Target, a heavy-metal-associated domain-containing protein from Pseudomonadota: MTDGAENKVTLKVEGMTCGHCVGRVQKALDAAPGVISAKVDLDSGTAEISYGAETDIAKLAEIVTESGYPAQAA

Starting antibody Fv, heavy and light variable domains: VH: EVQLVQSGPELKKPGASVKVSCKASGYDSTLLDINWVRQAPGQGLEWMGWINDRTGKPTYADDFKGRFVFSLDTSVSTAYLQISSLKAEDTAVYYCERLDPEGNWGQGTLVTVSS VL: DIQVTQSPSSLSASVGDRVTITCITSTDIKDFLNWYQQKPGKVPKLLISGASTLQPGVPSRFSGSGSGTDFTLTISSLQPEDVATYYCLQIYDETDTFGQGTKVEIK

Computed backbone of the complex, before any changes:
């Protein structure tokens, strides 16, 4: 496994309708193990995530889904 | 445009229950996520919690875990707040707010709890 | 829960004065803070979202600033119709938190 660069994923996030929703998803990702940075965007309904080896796409999607907003890899 | 129309004022005795409704109507009547906010007479706003319209999952602020129950009926675009075992300190105006970019609020429902 | 401390609790100012209201949060909430206005006998109204974004129809004398833990609502020139109680709300957490409110009056 090559560990030289950040991993990136874009999640499709359903049900975000205002700043409250964005804040909840953003907080969940900011607190998640292995997340380097995340940008949640209301207009596109996405979360762009840079992450390290401590996590993976499935775990990240689960974190967002458990915050109340179903998510999956785009 | 959406309007949130709440049920009318309620006068209750201690120990009773009340169910406040919040109906989304108008051109865009989608319910979306709903905040509930309390304001006791002469006091500030208290955030009570919210309910997710996709999952029906409620989240409550610490002070509102117990006697306060949020629910939805998406078939009629209506959110509900039920308060059981009413106490005098539950006397307040209860607001619903639709979580949209404009921040639409219901008109408030006065619940008065008096012996 | 994230604590929000709003100050002052009340103020009295003259028409035309610059008014500043402050909210301080117990933890970094980035820009996830809203400002609300509640005029006497009325429902609350969203003025500013995301710390600094003015809602449509809100007069330009209102502005919001700040990020992280320190946030400010400014009324550049107070008008009689601005008599109201103002609240901030942190929206970064799954549980939101209102500030205590600032009652603004004309002297």
């Amino acid at each position: 496994m090559t560990d030289g660069a950040e991993n990136k994923v874009t999640l499709k996030v359903e049900g975000m309708t205002c700043g409250h929703c964005v804040g909840r998803v953003q907080k969940a990702l900011d607190a998640a193990p292995g997340v380097i940075s995340a940008k949640v965007d209301l207009d596109s309904g996405t979360a762009e995530i840079s992450y390290g080896a401590e996590t993976d796409i499935a775990k990240l999607a689960e974190i967002v889904t458990e915050s109340g907003y179903p998510a999956q890899a785009a | 445009e959406v309007q949130l129309v709440q049920s009318g004022p309620e006068l209750k005795k201690p120990g009773a229950s009340v169910k406040v409704s919040c109906k989304a109507s108008g051109y865009d009547s989608t319910l979306l996520d709903i905040n509930w906010v309390r304001q006791a007479p002469g006091q500030g706003l208290e955030w009570m919690g919210w309910i997710n319209d996709r999952t029906g999952k409620p989240t409550y602020a610490d002070d509102f875990k117990g006697r306060f129950v949020f629910s939805l009926d998406t078939s009629v675009s209506t959110a509900y707040l039920q308060i059981s075992s009413l106490k005098a300190e539950d006397t307040a105006v209860y607001y619903c707010e639709r979580l949209d970019p404009e921040g639409n609020w219901g008109q408030g429902t006065l619940v008065t709890v008096s012996s | 829960d994230i604590q929000v401390t709003q100050s002052p609790s009340s103020l009295s100012a003259s028409v035309g004065d610059r008014v500043t209201i402050t909210c301080i949060t117990s933890t970094d909430i980035k820009d996830f803070l809203n400002w609300y206005q509640q005029k006497p006998g009325k429902v609350p109204k969203l003025l500013i979202s995301g710390a600094s974004t003015l809602q449509p129809g809100v007069p330009s004398r209102f502005s919001g600033s700040g990020s992280g833990t320190d946030f400010t609502l400014t009324i550049s020139s107070l008008q009689p119709e601005d008599v109201a109680t103002y609240y901030c709300l942190q929206i970064y957490d799954e549980t939101d938190t209102f500030g205590q409110g600032t009652k603004v009056e004309i002297k």

The site on the target includes a helical stretch from Gly19 to Asp30, the loop before it carrying Thr17 and Cys18, and a second patch from Ser67 to Pro70. Antibody residues are labelled heavy or light and numbered sequentially along each chain; all other residues are the target's. Every structure and outcome here is computed, and no binding has been measured.

## Mutant 1

Q: Do heavy tryptophan 50 to tyrosine and light lysine 30 to leucine improve predicted recognition of the target?

A: No, it worsens relative to the starting design. Heavy Trp50 packs against target Arg24 and Tyr69, while light Lys30 lies against Gln26 and forms a salt bridge with Asp30. The mutant has no reliable pose. Either the smaller ring or the lost charge could be responsible.

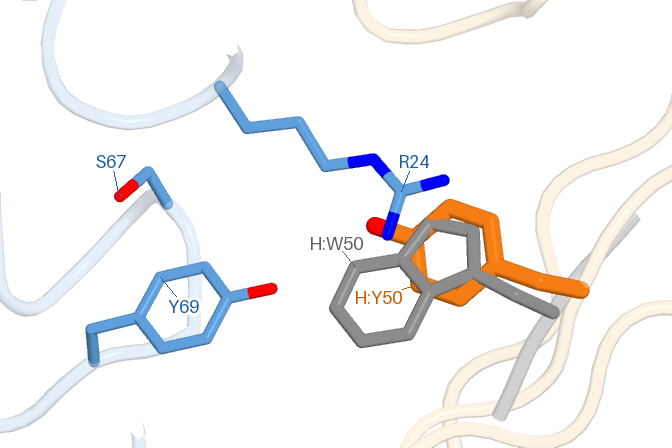
Heavy tryptophan 50 to tyrosine near target Arg24 and Tyr69, with the old side chain gray, the new one orange and target residues blue. Only one of the repeated predictions is pictured each time, with dashes for its possible hydrogen bonds; some don't hold up in repeat predictions, and the text doesn't count them.

## Mutant 2

Q: With heavy aspartate 33 to tyrosine and heavy asparagine 52 to threonine, is the predicted binding stronger or weaker than in the best design so far?

A: Weaker. Heavy Asp33 hydrogen-bonds to target Tyr69, and heavy Asn52 to the backbone of Gly68. A bulky ring and a shorter, branched side chain may be unable to reproduce these bonds, but the mutant's placement is uncertain and the two effects cannot be separated.

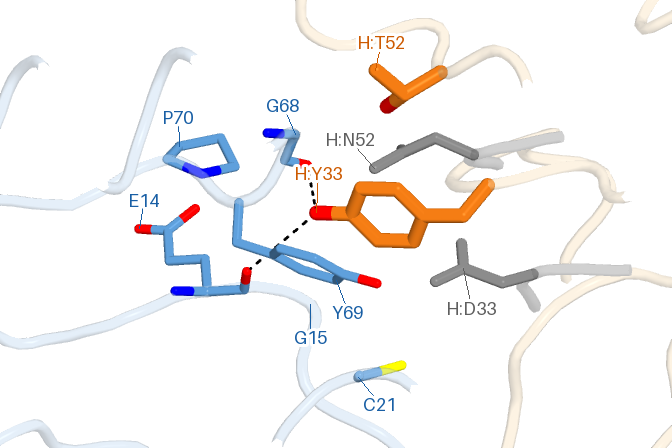
Heavy aspartate 33 to tyrosine and asparagine 52 to threonine near target Gly68 and Tyr69.

## Mutant 3

Q: Would heavy leucine 32 to isoleucine with light aspartate 96 to leucine make predicted binding worse or better?

A: Worse. Heavy Leu32 rests on target Thr17, and light Asp96 makes a hydrogen bond to His20 and a salt bridge with Arg24. No dependable complex emerges. Leucine can make neither polar interaction, a plausible cause, although the isoleucine may also contribute.

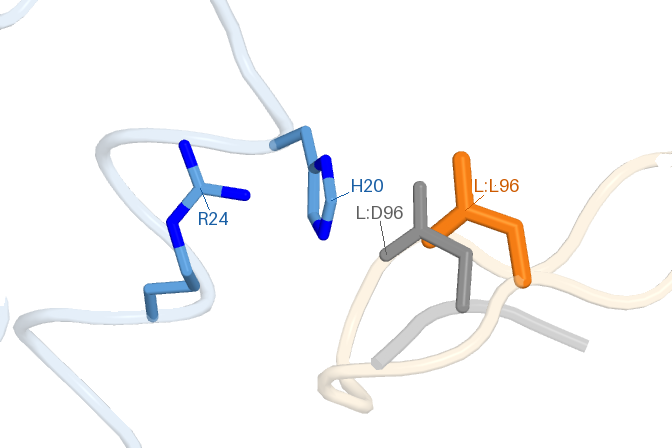
Light aspartate 96 to leucine near target His20 and Arg24.

## Mutant 4

Q: What does light phenylalanine 32 to histidine do to predicted affinity?

A: It lowers it. Light Phe32 covers Val22, Gly23 and Gln26 on the target helix. Histidine is smaller and more polar, so it probably suits this largely nonpolar patch less well, though the mutant's pose is too uncertain to show this.

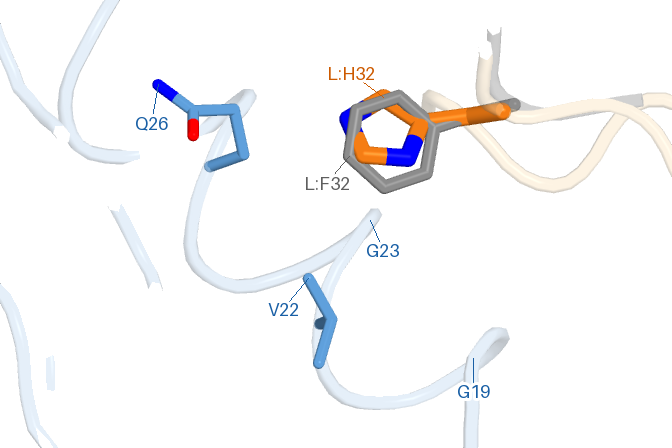
Light phenylalanine 32 to histidine near target Val22, Gly23 and Gln26.

## Mutant 5

Q: With light aspartate 93 to glycine, is the antibody expected to hold the target more firmly?

A: Yes, more firmly. Light Asp93 forms a salt bridge with target Lys27, whereas glycine makes a backbone-to-backbone hydrogen bond with Gly23. Removing the side chain probably lets the loop settle against the helix. Target Arg24 also switches its salt bridge from light Asp96 to heavy Asp33, and heavy Asn52 loses its bond to Gly68. This mutant becomes the best design so far.

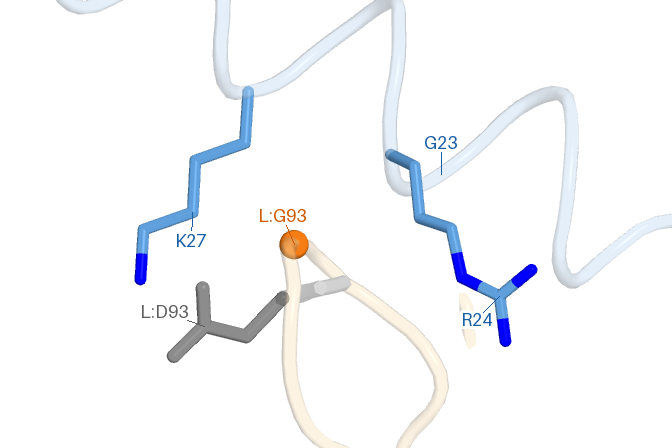
Light aspartate 93 to glycine near target Gly23, Arg24 and Lys27.

## Mutant 6

Q: What is the predicted binding consequence of light phenylalanine 32 to tyrosine with light tyrosine 92 to alanine?

A: Greatly reduced binding. Light Tyr92 lies along target Gln26 and Lys27 and hydrogen-bonds to Asp30. Alanine lacks both ring and hydroxyl, while the other substitution adds a hydroxyl to the ring covering Val22, Gly23 and Gln26. The model cannot place this mutant with confidence, and either change could matter.

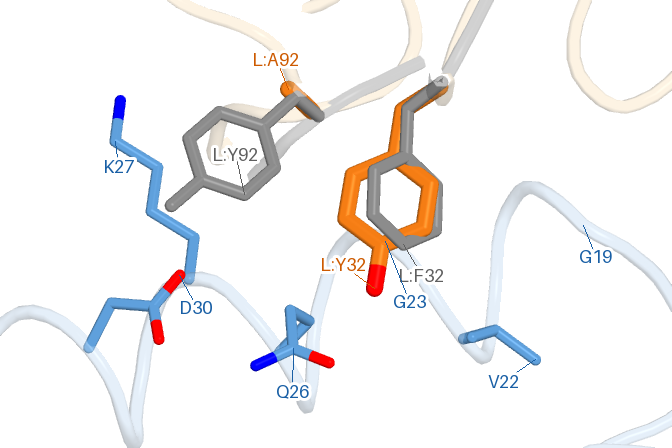
Light phenylalanine 32 to tyrosine and tyrosine 92 to alanine, overlaid on the earlier pose near target Val22, Gln26, Lys27 and Asp30.

## Mutant 7

Q: Does light tyrosine 92 to glutamine confer improved recognition in the model?

A: No, predicted recognition worsens sharply, and no trustworthy pose is found. Glutamine could in principle donate a hydrogen bond to target Asp30, but it has no broad ring to lay against Gln26 and Lys27. Polarity alone seems insufficient here.

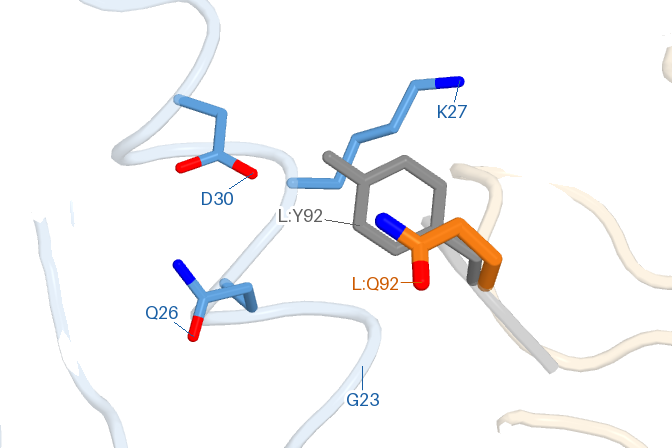
Light tyrosine 92 to glutamine near target Gln26, Lys27 and Asp30.

## Mutant 8

Q: Is the light isoleucine 91 to histidine mutant predicted to be a stronger or weaker binder than the best design so far?

A: Neither; it is about on par. Light Ile91 packs against target Gly19 and His20. Histidine still touches His20 and adds a hydrogen bond to its backbone, but the Gly19 contact goes, as does that of heavy Leu99 with Cys18. Gains and losses appear to cancel, and isoleucine stays.

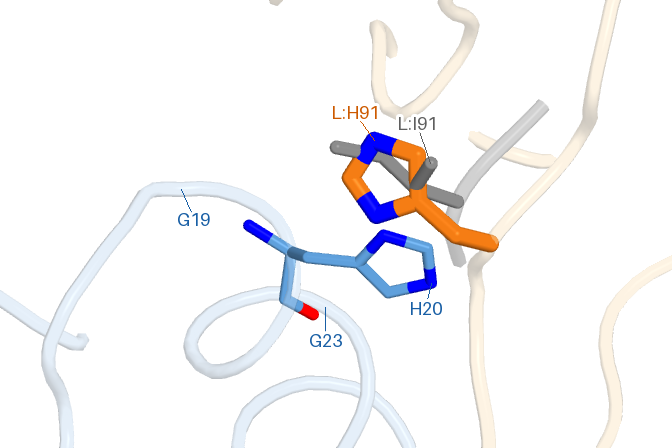
Light isoleucine 91 to histidine near target Gly19 and His20.

## Mutant 9

Q: Would heavy aspartate 33 to lysine with heavy tryptophan 50 to tyrosine make modelled binding worse or better?

A: Worse. Heavy Asp33 pairs with target Arg24 and hydrogen-bonds to Tyr69; lysine instead rests on Cys21. Heavy Tyr50 touches and hydrogen-bonds to Arg24 but lacks tryptophan's contact with Tyr69, which heavy Arg54 also leaves. New contacts from heavy Asp100 to Thr17 and heavy Glu102 to His20 do not compensate. A positive charge near Arg24 and poorer coverage of Tyr69 are both plausible causes.

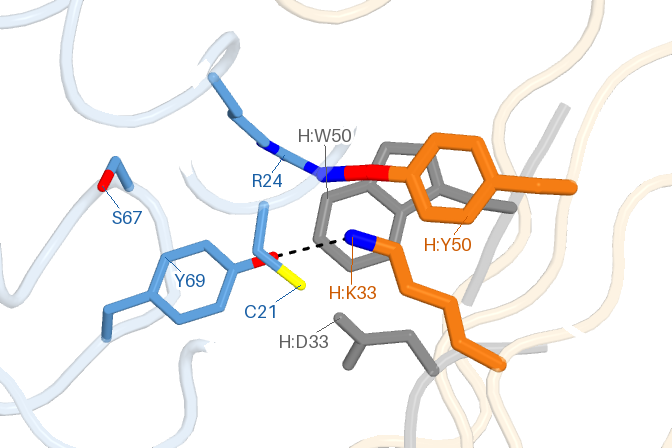
Heavy aspartate 33 to lysine and tryptophan 50 to tyrosine near target Cys21, Arg24 and Tyr69.

## Mutant 10

Q: What does light glutamate 94 to glutamine do to computed affinity?

A: It raises it. Light Glu94 only grazes target Arg24, whereas glutamine hydrogen-bonds to the backbone of Ser67. An amide can donate a hydrogen bond to a backbone carbonyl and a charged carboxylate cannot, which may explain the gain. The glutamine is carried forward with light Gly93.

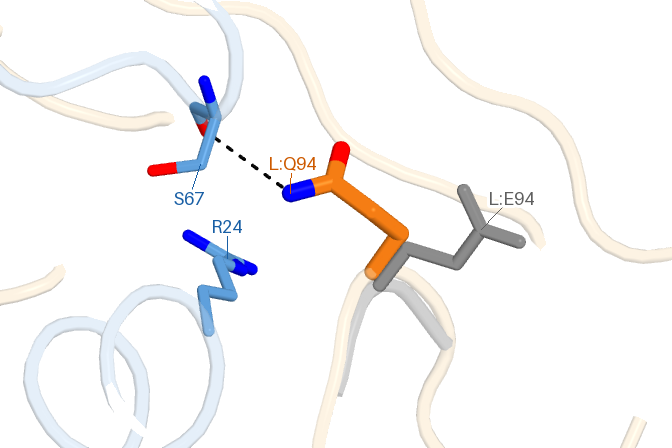
Light glutamate 94 to glutamine near target Arg24 and Ser67.

## Mutant 11

Q: With light tyrosine 92 to arginine, would the predicted hold on the target be firmer?

A: No, much less firm, with no well-defined pose. Arginine might pair with target Asp30, but it brings a positive charge near Lys27 and gives up the ring that lies on Lys27 and Gln26. As with glutamine, the missing ring is a likely problem.

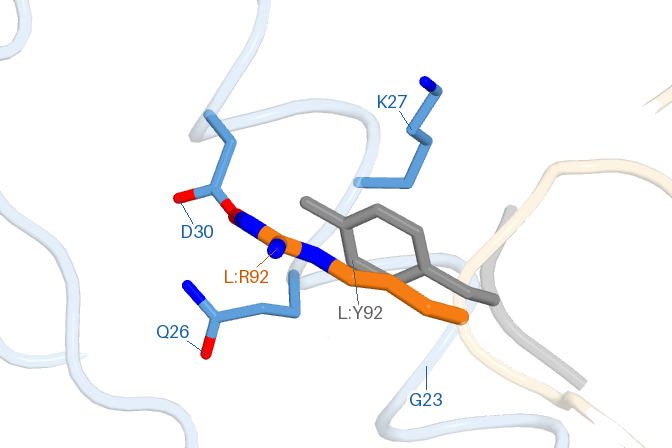
Light tyrosine 92 to arginine near target Gln26, Lys27 and Asp30.

## Mutant 12

Q: What is the expected consequence for binding of heavy tryptophan 50 to phenylalanine?

A: Reduced binding. Phenylalanine keeps tryptophan's contact with target Arg24 but no longer reaches Tyr69, much like the tyrosine in mutant 9. Because this substitution is made alone, it suggests that the larger double ring is needed to span both residues.

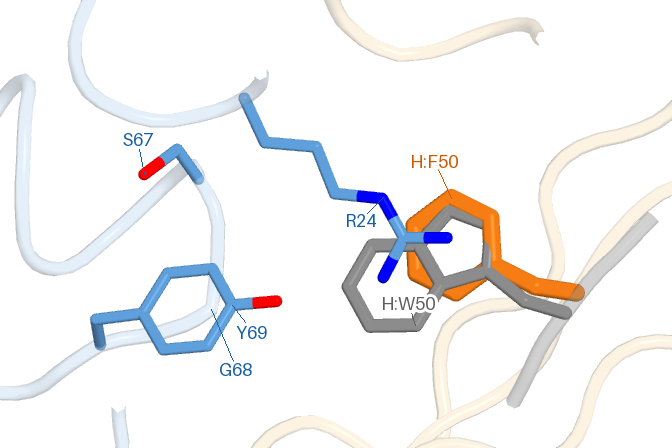
Heavy tryptophan 50 to phenylalanine near target Arg24 and Tyr69.

## Mutant 13

Q: Does light tyrosine 92 to threonine improve predicted recognition?

A: No, it becomes far worse, and the binding mode is unresolved. Threonine retains a hydroxyl, but is probably too short to carry it to target Asp30 or to cover Gln26 and Lys27 as tyrosine does.

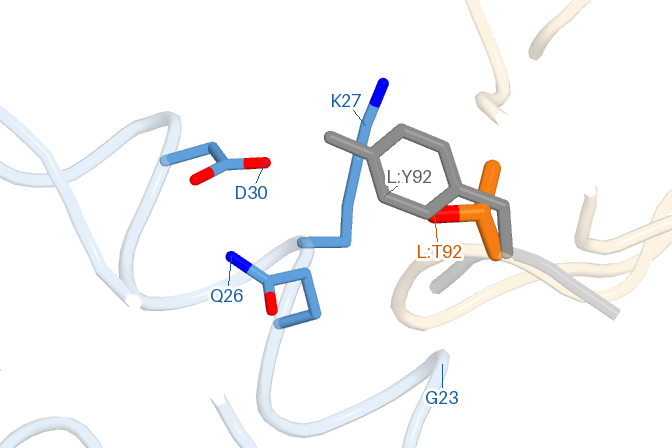
Light tyrosine 92 to threonine near target Gln26, Lys27 and Asp30.

## Mutant 14

Q: Do heavy leucine 99 to serine and light tyrosine 92 to proline give a stronger or weaker predicted binder?

A: Much weaker, with no reliable placement. Heavy Leu99 packs against target Cys18 and His20, and its backbone hydrogen-bonds to Thr17. Serine offers little packing surface, while proline removes the ring and hydroxyl serving Gln26, Lys27 and Asp30. Other replacements of light Tyr92 do comparable damage alone, so the serine's effect is unknown.

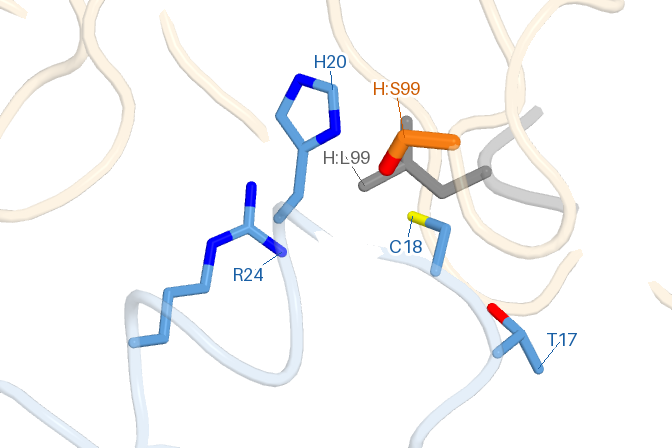
Heavy leucine 99 to serine, overlaid on the earlier pose near target Thr17, Cys18 and His20.

## Mutant 15

Q: Would light lysine 30 to tyrosine make the antibody worse or better at binding, as modelled?

A: Neither better nor worse. Lysine forms a salt bridge with target Asp30, while tyrosine packs against the same residue and hydrogen-bonds to it. One polar partner seems about as good as the other, and lysine is retained.

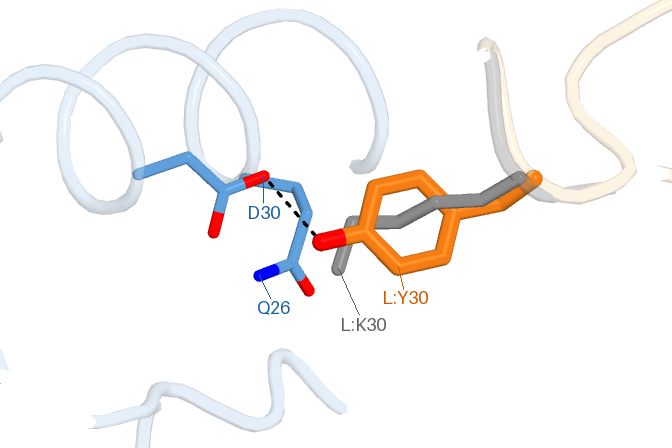
Light lysine 30 to tyrosine near target Gln26 and Asp30.

## Mutant 16

Q: What do light leucine 89 to isoleucine and light glycine 93 to proline do to predicted affinity?

A: They lower it greatly, leaving the pose uncertain. Light Leu89 only brushes target His20, whereas light Gly93 bonds through its backbone to Gly23. Proline adds bulk, restricts the backbone and has no amide hydrogen, making it the likelier cause, though it is not tested alone.

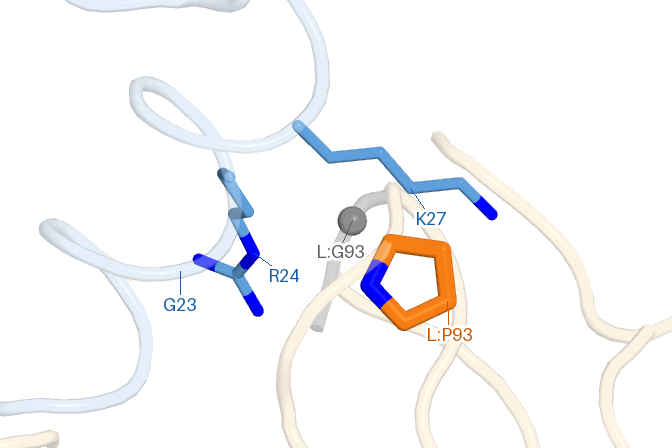
Light glycine 93 to proline, overlaid on the earlier pose near target Gly23, Arg24 and Lys27.

## Mutant 17

Q: With heavy aspartate 53 to glycine and heavy glycine 56 to arginine, is a firmer hold on the target expected?

A: Yes, firmer. Neither position makes steady contact with the target before or after. Heavy Asn52 regains its hydrogen bond to the Gly68 backbone, while heavy Arg54 loses its own bond there and its packing on Tyr69, and heavy Asn35 loses a bond to Arg24. The loop may be reshaped, but these contacts do not explain the gain. Both substitutions are kept.

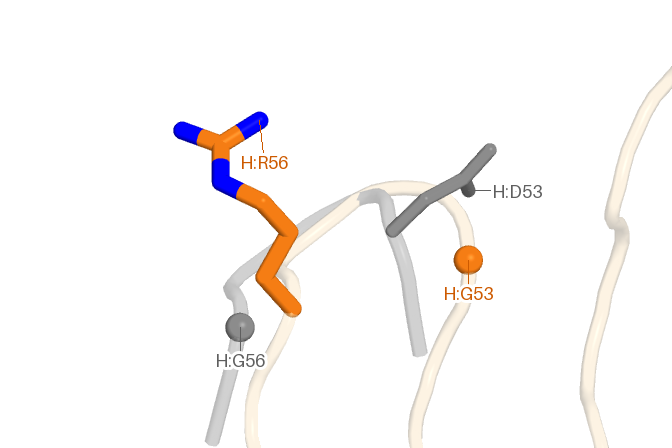
Heavy aspartate 53 to glycine and glycine 56 to arginine, with no target residue close enough to be drawn.

## Mutant 18

Q: What is the predicted binding consequence of light glycine 93 to aspartate?

A: Greatly reduced binding. The salt bridge with target Lys27 returns in place of the backbone bond to Gly23. Added packing by heavy Asp100 on Thr17 and light Lys30 on Gln26 does not make up for it. This reversal of mutant 5 supports the inference that close backbone approach matters more here than a charge pair.

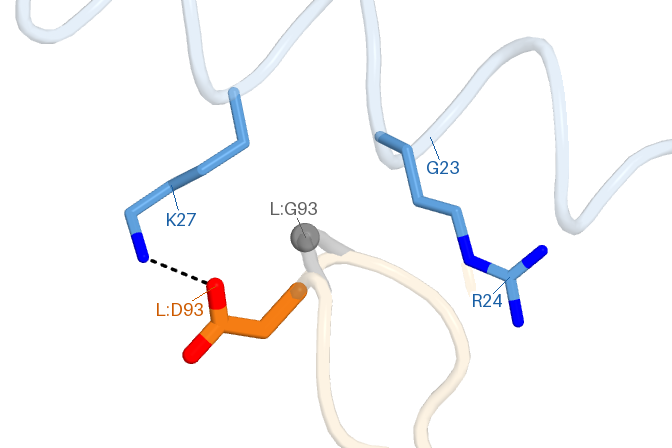
Light glycine 93 to aspartate near target Gly23, Arg24 and Lys27.

## The overall best design

Mutant 17 is the best design and is predicted to bind far better than the start, with a confidently modelled interface. It carries light aspartate 93 to glycine, light glutamate 94 to glutamine, heavy aspartate 53 to glycine and heavy glycine 56 to arginine.

Final sequence: VH: EVQLVQSGPELKKPGASVKVSCKASGYDSTLLDINWVRQAPGQGLEWMGWINGRTRKPTYADDFKGRFVFSLDTSVSTAYLQISSLKAEDTAVYYCERLDPEGNWGQGTLVTVSS VL: DIQVTQSPSSLSASVGDRVTITCITSTDIKDFLNWYQQKPGKVPKLLISGASTLQPGVPSRFSGSGSGTDFTLTISSLQPEDVATYYCLQIYGQTDTFGQGTKVEIK

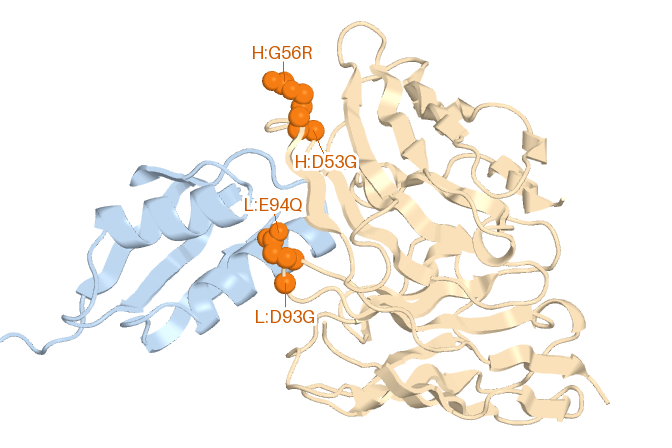
The whole final complex, with the target pale blue, the antibody pale orange and side chains that differ from the start as orange spheres.

## What this target wants

The predictions favor aromatic coverage at three positions: light Tyr92 over target Gln26 and Lys27 with its hydroxyl at Asp30, light Phe32 over Val22 and Gly23, and heavy Trp50 across Arg24 and Tyr69. They also favor bonds to the target backbone, from glycine at light 93 to Gly23 and glutamine at light 94 to Ser67. Heavy Gly53 and Arg56 help as a pair, for unclear reasons.

Heavy Asp33, Asn52, Leu32 and Leu99 and light Asp96 supply further contacts and seem worth keeping, though each is changed only alongside another substitution. Light 30 accepts lysine or tyrosine, and light 91 isoleucine or histidine. The predictions argue against replacing light Tyr92, shrinking the ring at heavy 50, putting histidine at light 32, or giving light 93 a side chain, even one that forms a salt bridge.